The target is a VOC domain-containing protein.

Target sequence: MYLEHVNLVVDDIEQMLNFYQAAFPHWRVRSEGSGSWHGKPRNWLHFGDDYHYLALSDHGEGSNRELSGHSLGLAHFAYVVQSVDRVVARLVQAGYAVDKQGTQHPHRKNVYFIDPAGFEVEFVEYMSDIPAERNSD

Starting nanobody, numbered sequentially along the chain: QVQLQESGGGLVQAGGSLRLSCAASGSTSNILSMGWYRQAPGKEREFVAAISRYGLATYRDSVKGRFTISRDNAKNTVYLQMNSLKPEDTAVYYCAARVRGGGRVRYYWGQGTQVTVSS

All structures and mutation effects described here are computed predictions, not measurements.

## Mutant 1: positions 33 and 100

What does S33T+R100Y do to the starting nanobody?

Prediction: The modelled interface improves, and both mutations are carried forward. In CDR1, threonine's extra methyl group may explain why T33 rests against target A97, which serine only grazed. In CDR3, Y100 keeps arginine's contacts with target L67 and G118 and its hydrogen bond to the R65 backbone, but loses the bond to G118. Neither mutation can be credited alone.

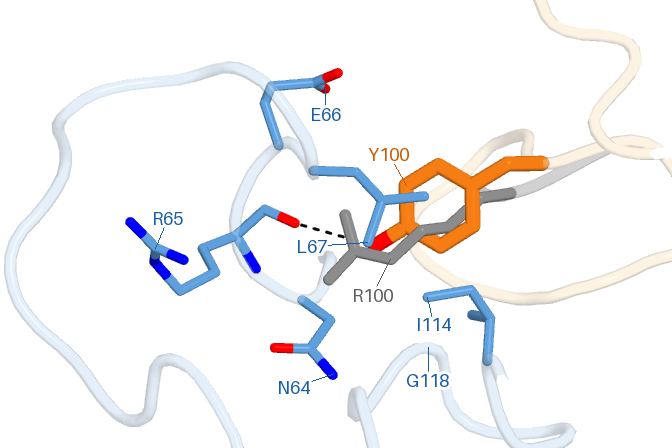
R100Y near target R65, L67 and G118, with the old side chain gray, the new one orange and target residues blue. Only one of the repeated predictions is pictured each time, with dashes for its possible hydrogen bonds; only those that persist from model to model count as bonds in the text.

## Mutant 2: positions 32 and 56

Can rings replace leucines in CDR1 and CDR2, as in L32W+L56H?

Prediction: This mutant is far less likely to bind, by the model, and has no reliable placement. Binder L32 had lain against target L67 and I114, and L56 against target V98, K100 and Q101. Tryptophan may be too bulky, or histidine too polar.

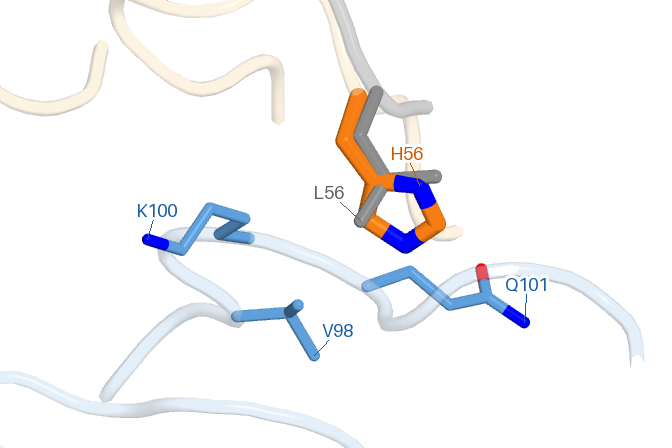
L56H beside target V98, K100 and Q101.

## Mutant 3: positions 32 and 52

What if L32G+S52R removes one side chain and lengthens another?

Prediction: Predicted affinity is far lower, with no dependable pose. Glycine has nothing to offer target L67 and I114 in place of leucine. In CDR2, the small S52 had hydrogen-bonded to the backbone of target D99, where arginine may not fit.

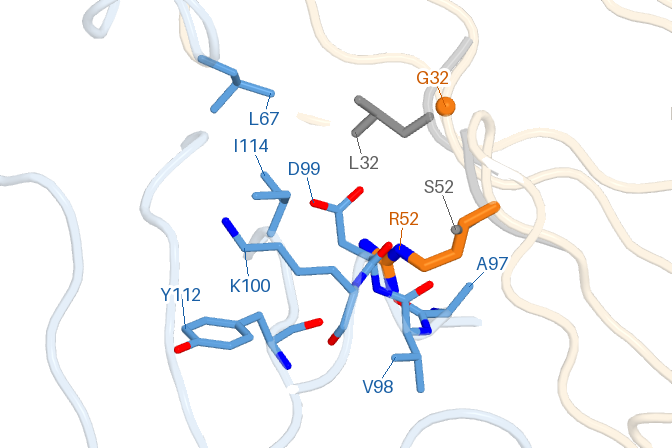
L32G+S52R laid onto the earlier design's pose, near target L67, D99 and I114.

## Mutant 4: positions 53 and 98

How does the binder respond when R53I+R98E replaces two positive charges?

Prediction: The modelled interface deteriorates sharply, and no convincing complex forms. Isoleucine cannot make the salt bridge from CDR2's R53 to target D99. In CDR3, R98 had bonded to the backbone of target G95, and glutamate cannot donate hydrogen bonds as arginine does. Either loss could be responsible.

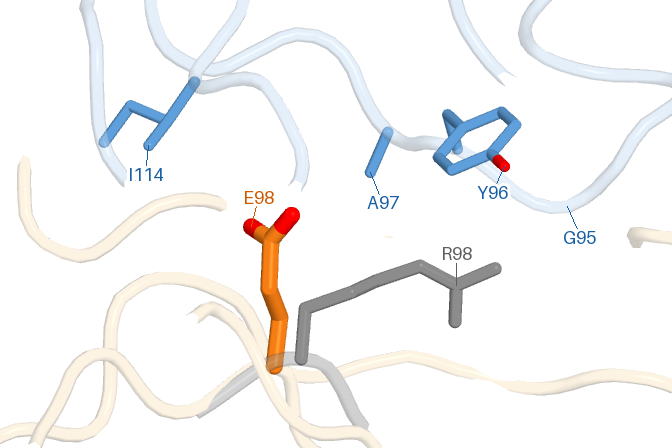
R98E with target G95, Y96, A97 and I114.

## Mutant 5: position 105

Does a longer hydrophobic side chain in CDR3, V105M, make a difference?

Prediction: Predicted affinity is about the same, so valine stays. Both residues touch target I114 and P116 and bond to P116 backbone to backbone. Methionine adds a backbone hydrogen bond to target Q15 and binder Y100 gains contacts, but L32 and Y100 both leave target L67. The gains and losses may cancel.

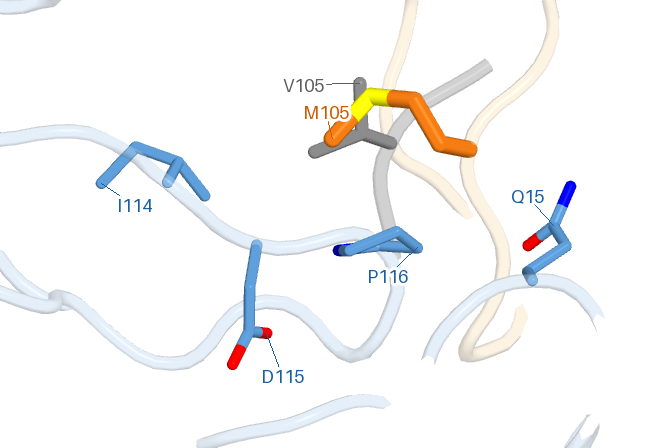
V105M among target Q15, I114 and P116.

## Mutant 6: positions 56 and 101

What follows when L56V+G101L trims a CDR2 side chain and adds one in CDR3?

Prediction: The mutant is more likely to bind, by the model, and becomes the best design so far. V56 reaches target V98, K100 and Q101 just as leucine did, while binder position 101 makes no lasting contact before or after. Framework F47 gains target G95 and A97, although CDR1 loses some packing. These contacts do not clearly explain the gain.

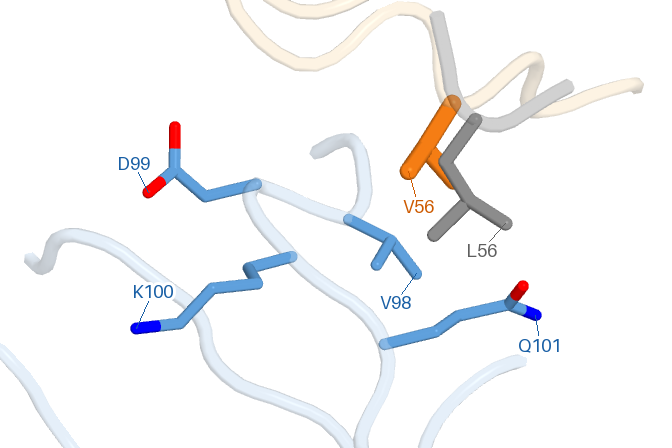
L56V next to target V98, K100 and Q101.

## Mutant 7: positions 52 and 98

How do the beta-branched side chains of S52T+R98I fare?

Prediction: Binding is far less likely, by the model, which cannot settle on a pose. Threonine retains serine's hydroxyl, but its methyl group may crowd target D99. Isoleucine's side chain cannot replace the hydrogen bonds that R98 now makes to the backbone of target I114 and D115. The two effects cannot be separated.

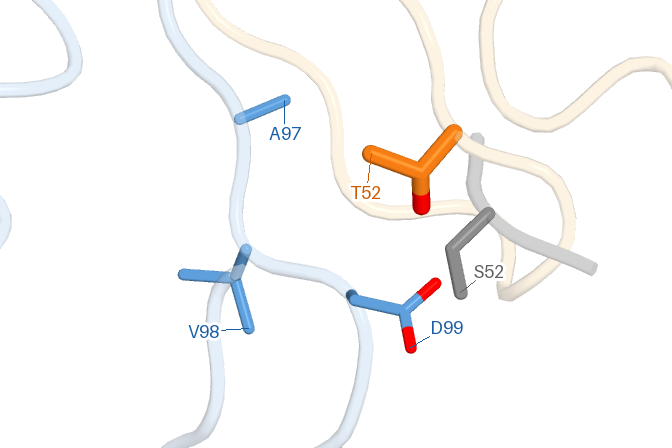
S52T alongside target A97, V98 and D99.

## Mutant 8: position 32

What happens when L32T alone puts a small polar residue in CDR1?

Prediction: Predicted affinity falls steeply. Leucine sat against target I114, whereas threonine only brushes I114 and D99. This isolated change suggests that position 32 needs enough hydrophobic bulk to reach the target, which would also count against the earlier glycine.

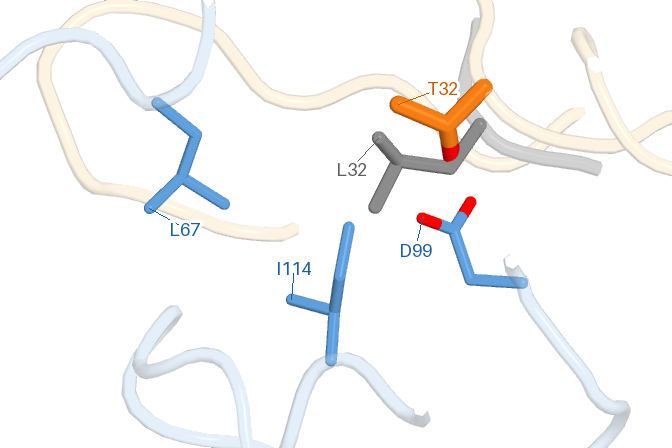
L32T with target L67, D99 and I114.

## Mutant 9: positions 54 and 100

Where does Y54F+Y100R lead, removing a CDR2 hydroxyl and restoring the original CDR3 arginine?

Prediction: The modelled interface deteriorates, and both tyrosines stay. F54 still lies against target D99 and K100. R100 even adds contact with target N64 and a hydrogen bond to the G118 backbone, although binder R98 loses its bond to target D115. The contacts give no clear cause. A preference for Y100 would agree with the first mutant, but neither comparison isolates it.

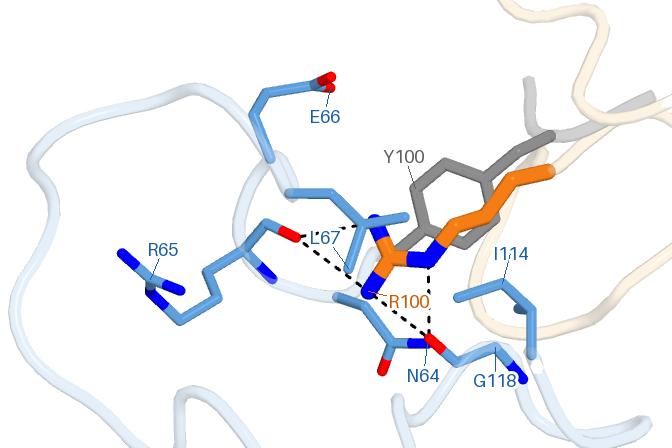
Y100R near target N64, R65, L67 and G118.

## Mutant 10: position 98

What does R98Q do by exchanging a charge for a neutral amide?

Prediction: Predicted affinity is higher, making this the best design so far. Arginine bonded to the backbone of target I114 and D115. The shorter glutamine instead nestles against target Y96 and A97 and bonds to the A97 backbone. Binder L32 and T33 also regain target L67 and A97, respectively. An amide can both donate and accept hydrogen bonds, which may suit this stretch of backbone in a way that glutamate and isoleucine would not.

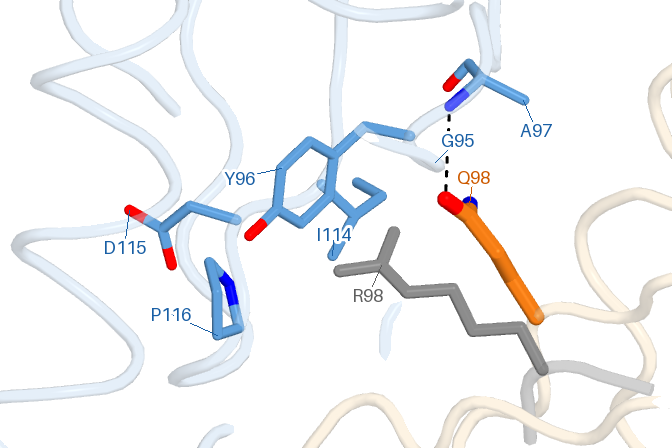
R98Q among target Y96, A97, I114 and D115.

## Mutant 11: positions 52 and 56

What is the effect of S52F+V56P, both in CDR2?

Prediction: The mutant is much less likely to bind, by the model, and its placement is uncertain. Phenylalanine puts a large ring where serine fitted closely against target D99. Proline replaces a valine that touched target K100 and Q101, and it restricts the backbone. Either could disturb the loop.

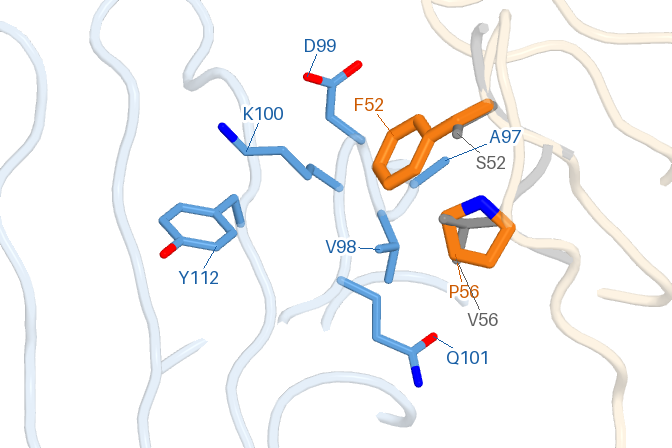
S52F+V56P laid onto the earlier design's pose, by target D99, K100 and Q101.

## Mutant 12: position 32

Does it matter where the side chain branches, as in L32I?

Prediction: The modelled interface is about as good as before, and leucine is retained. Isoleucine preserves the contacts with target L67 and I114 and adds D99. Since it branches like threonine, the result for L32T probably reflects size or polarity more than branching.

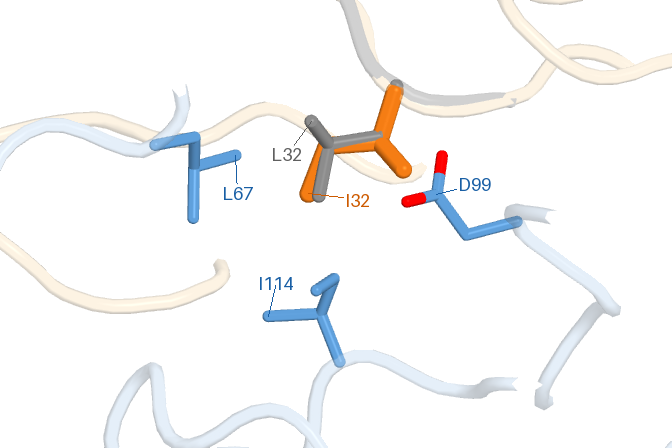
L32I beside target L67, D99 and I114.

## Mutant 13: positions 52 and 104

What comes of an amide in CDR2 and a shortened CDR3 side chain, S52N+R104A?

Prediction: Predicted affinity is much lower. R104 had formed a salt bridge with target D11 and a hydrogen bond to the G62 backbone, while alanine merely skims target P116, A117 and G118. N52 bonds to the backbone of target V98 and D99 but loses serine's packing, and binder V56 parts from target K100 and Q101. Both mutations may contribute.

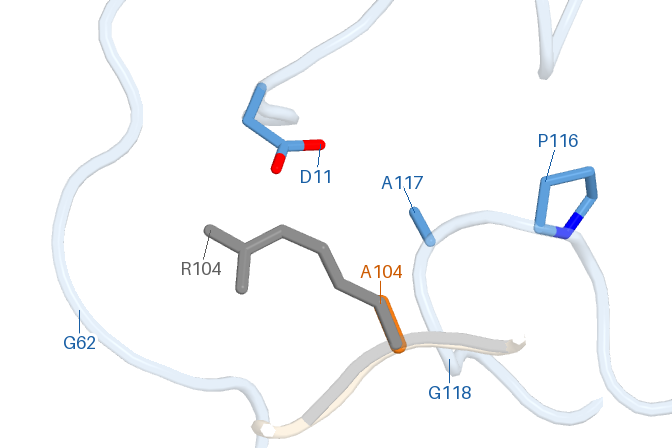
R104A with target D11, G62, P116, A117 and G118.

## Mutant 14: positions 52 and 53

How do the neighbouring mutations S52G+R53F play out?

Prediction: The modelled interface deteriorates greatly, and the nanobody adopts a different pose. S52 and R53 had held target D99 by its backbone and its charge, with R53 also touching target L67. Neither replacement keeps a stable contact, suggesting that the original pair helps position the binder.

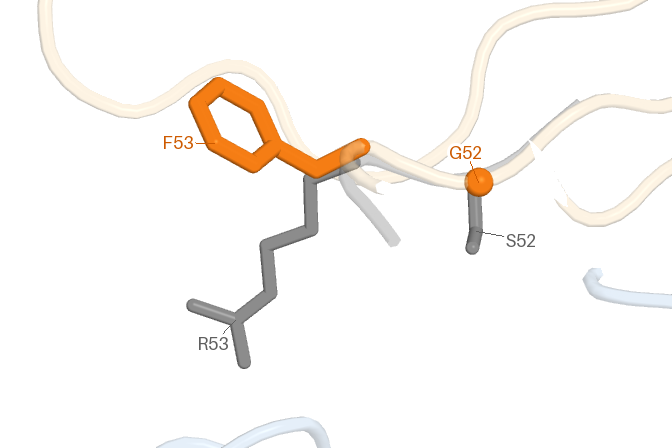
S52G+R53F, with the earlier binder laid onto the mutant's pose.

## Mutant 15: positions 30 and 102

What if N30Y+G102Y adds a tyrosine to both CDR1 and CDR3?

Prediction: Binding is about equally likely, by the model, and neither mutation is kept. Y30 forms a hydrogen bond with target E66, which asparagine scarcely reached. Y102 bonds to target S63 through its backbone, just as glycine did. The new bond may bring little because it replaces bonds to water.

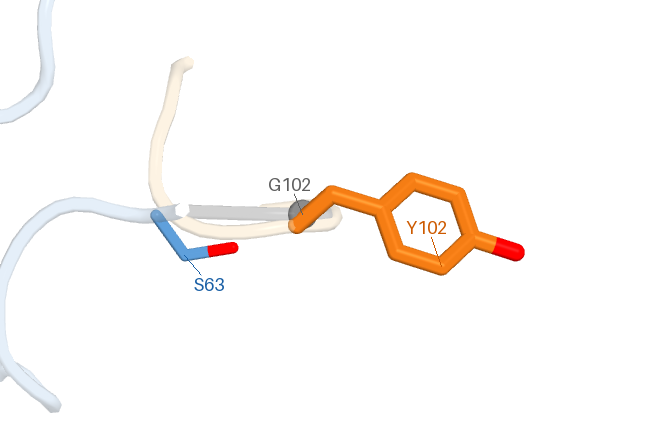
G102Y next to target S63.

## Mutant 16: position 52

Can the hydroxyl sit on an aromatic ring instead, as in S52Y?

Prediction: Predicted affinity drops sharply, and no trustworthy pose emerges. Here the loss belongs to position 52 alone. Serine's close approach to the backbone of target D99 probably leaves no room for a ring, and tyrosine would hold its hydroxyl much farther out.

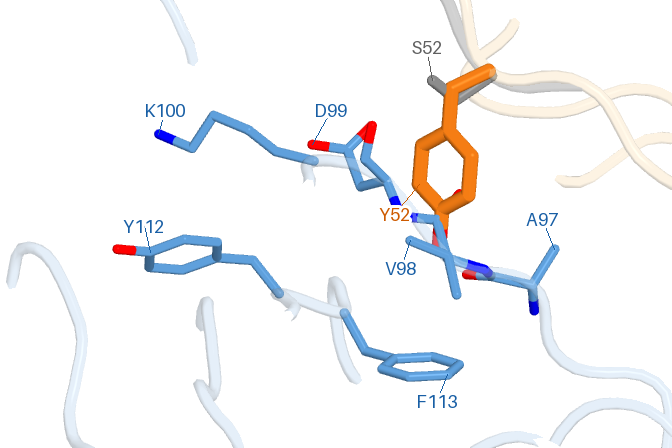
S52Y laid onto the earlier design's pose, near target V98, D99 and Y112.

## Mutant 17: positions 32 and 107

How does L32I+Y107M, pairing a familiar CDR1 mutation with one in CDR3, compare?

Prediction: It is less likely to bind, by the model. Y107 leaned on target Y96, whereas methionine meets G95. I32 touches target D99 and I114 but not L67, and binder Y100 loses its hold on target R65 and L67. Because L32I alone made little difference, losing the aromatic contact is the likelier cause, though the mutations may interact.

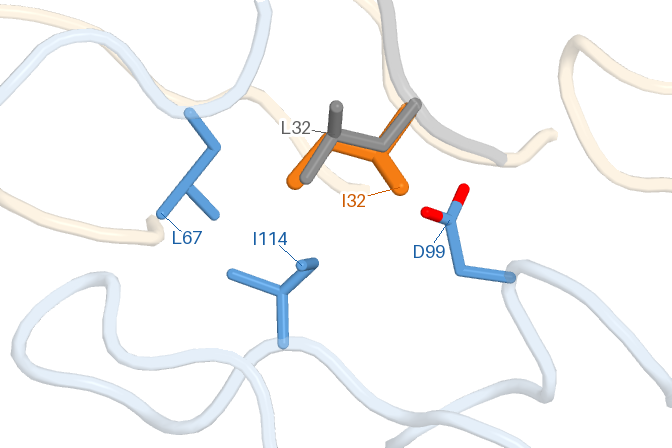
L32I near target L67, D99 and I114.

## What the target wants from a binder

The best design overall is mutant 10, which carries S33T+L56V+R98Q+Y100 in place of R100+G101L relative to the start, that is, five mutations in all. Its modelled interface is confident, and its predicted affinity is far higher than the starting nanobody's.

Final sequence: QVQLQESGGGLVQAGGSLRLSCAASGSTSNILTMGWYRQAPGKEREFVAAISRYGVATYRDSVKGRFTISRDNAKNTVYLQMNSLKPEDTAVYYCAAQVYLGGRVRYYWGQGTQVTVSS

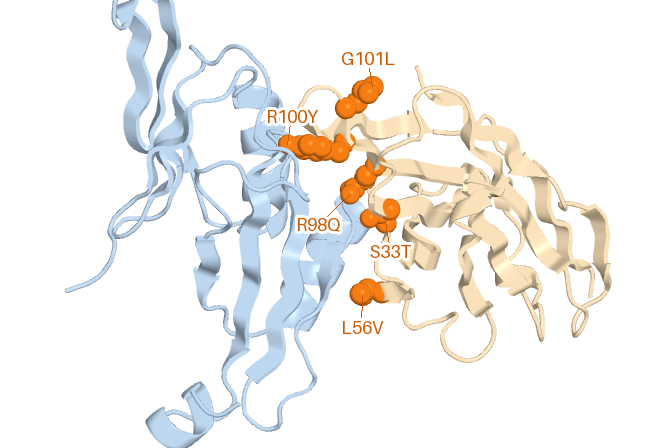
The final complex, with the target pale blue, the binder pale orange and side chains that differ from the start as orange spheres.

The predictions favor a binder that follows the target from V92 to Q101 while CDR3 reaches the G62 to L67 loop and the region around P116. Target D99 is central, met by a small serine at binder position 52, a positive arginine at 53 and an aromatic ring at 54. The clearest single-mutation evidence supports S52, leucine or isoleucine at 32 against target L67 and I114, and glutamine at 98 against the target A97 backbone.

With less certainty, since they changed only in pairs, the predictions favor T33, V56, Y100 and L101, along with keeping R104 opposite target D11 and Y107 against target Y96. Binder position 105 accepts valine or methionine. The models argue against bulk at 52, a small polar residue at 32 and combinations that remove the salt bridges, and they do not reliably reward an extra hydrogen bond.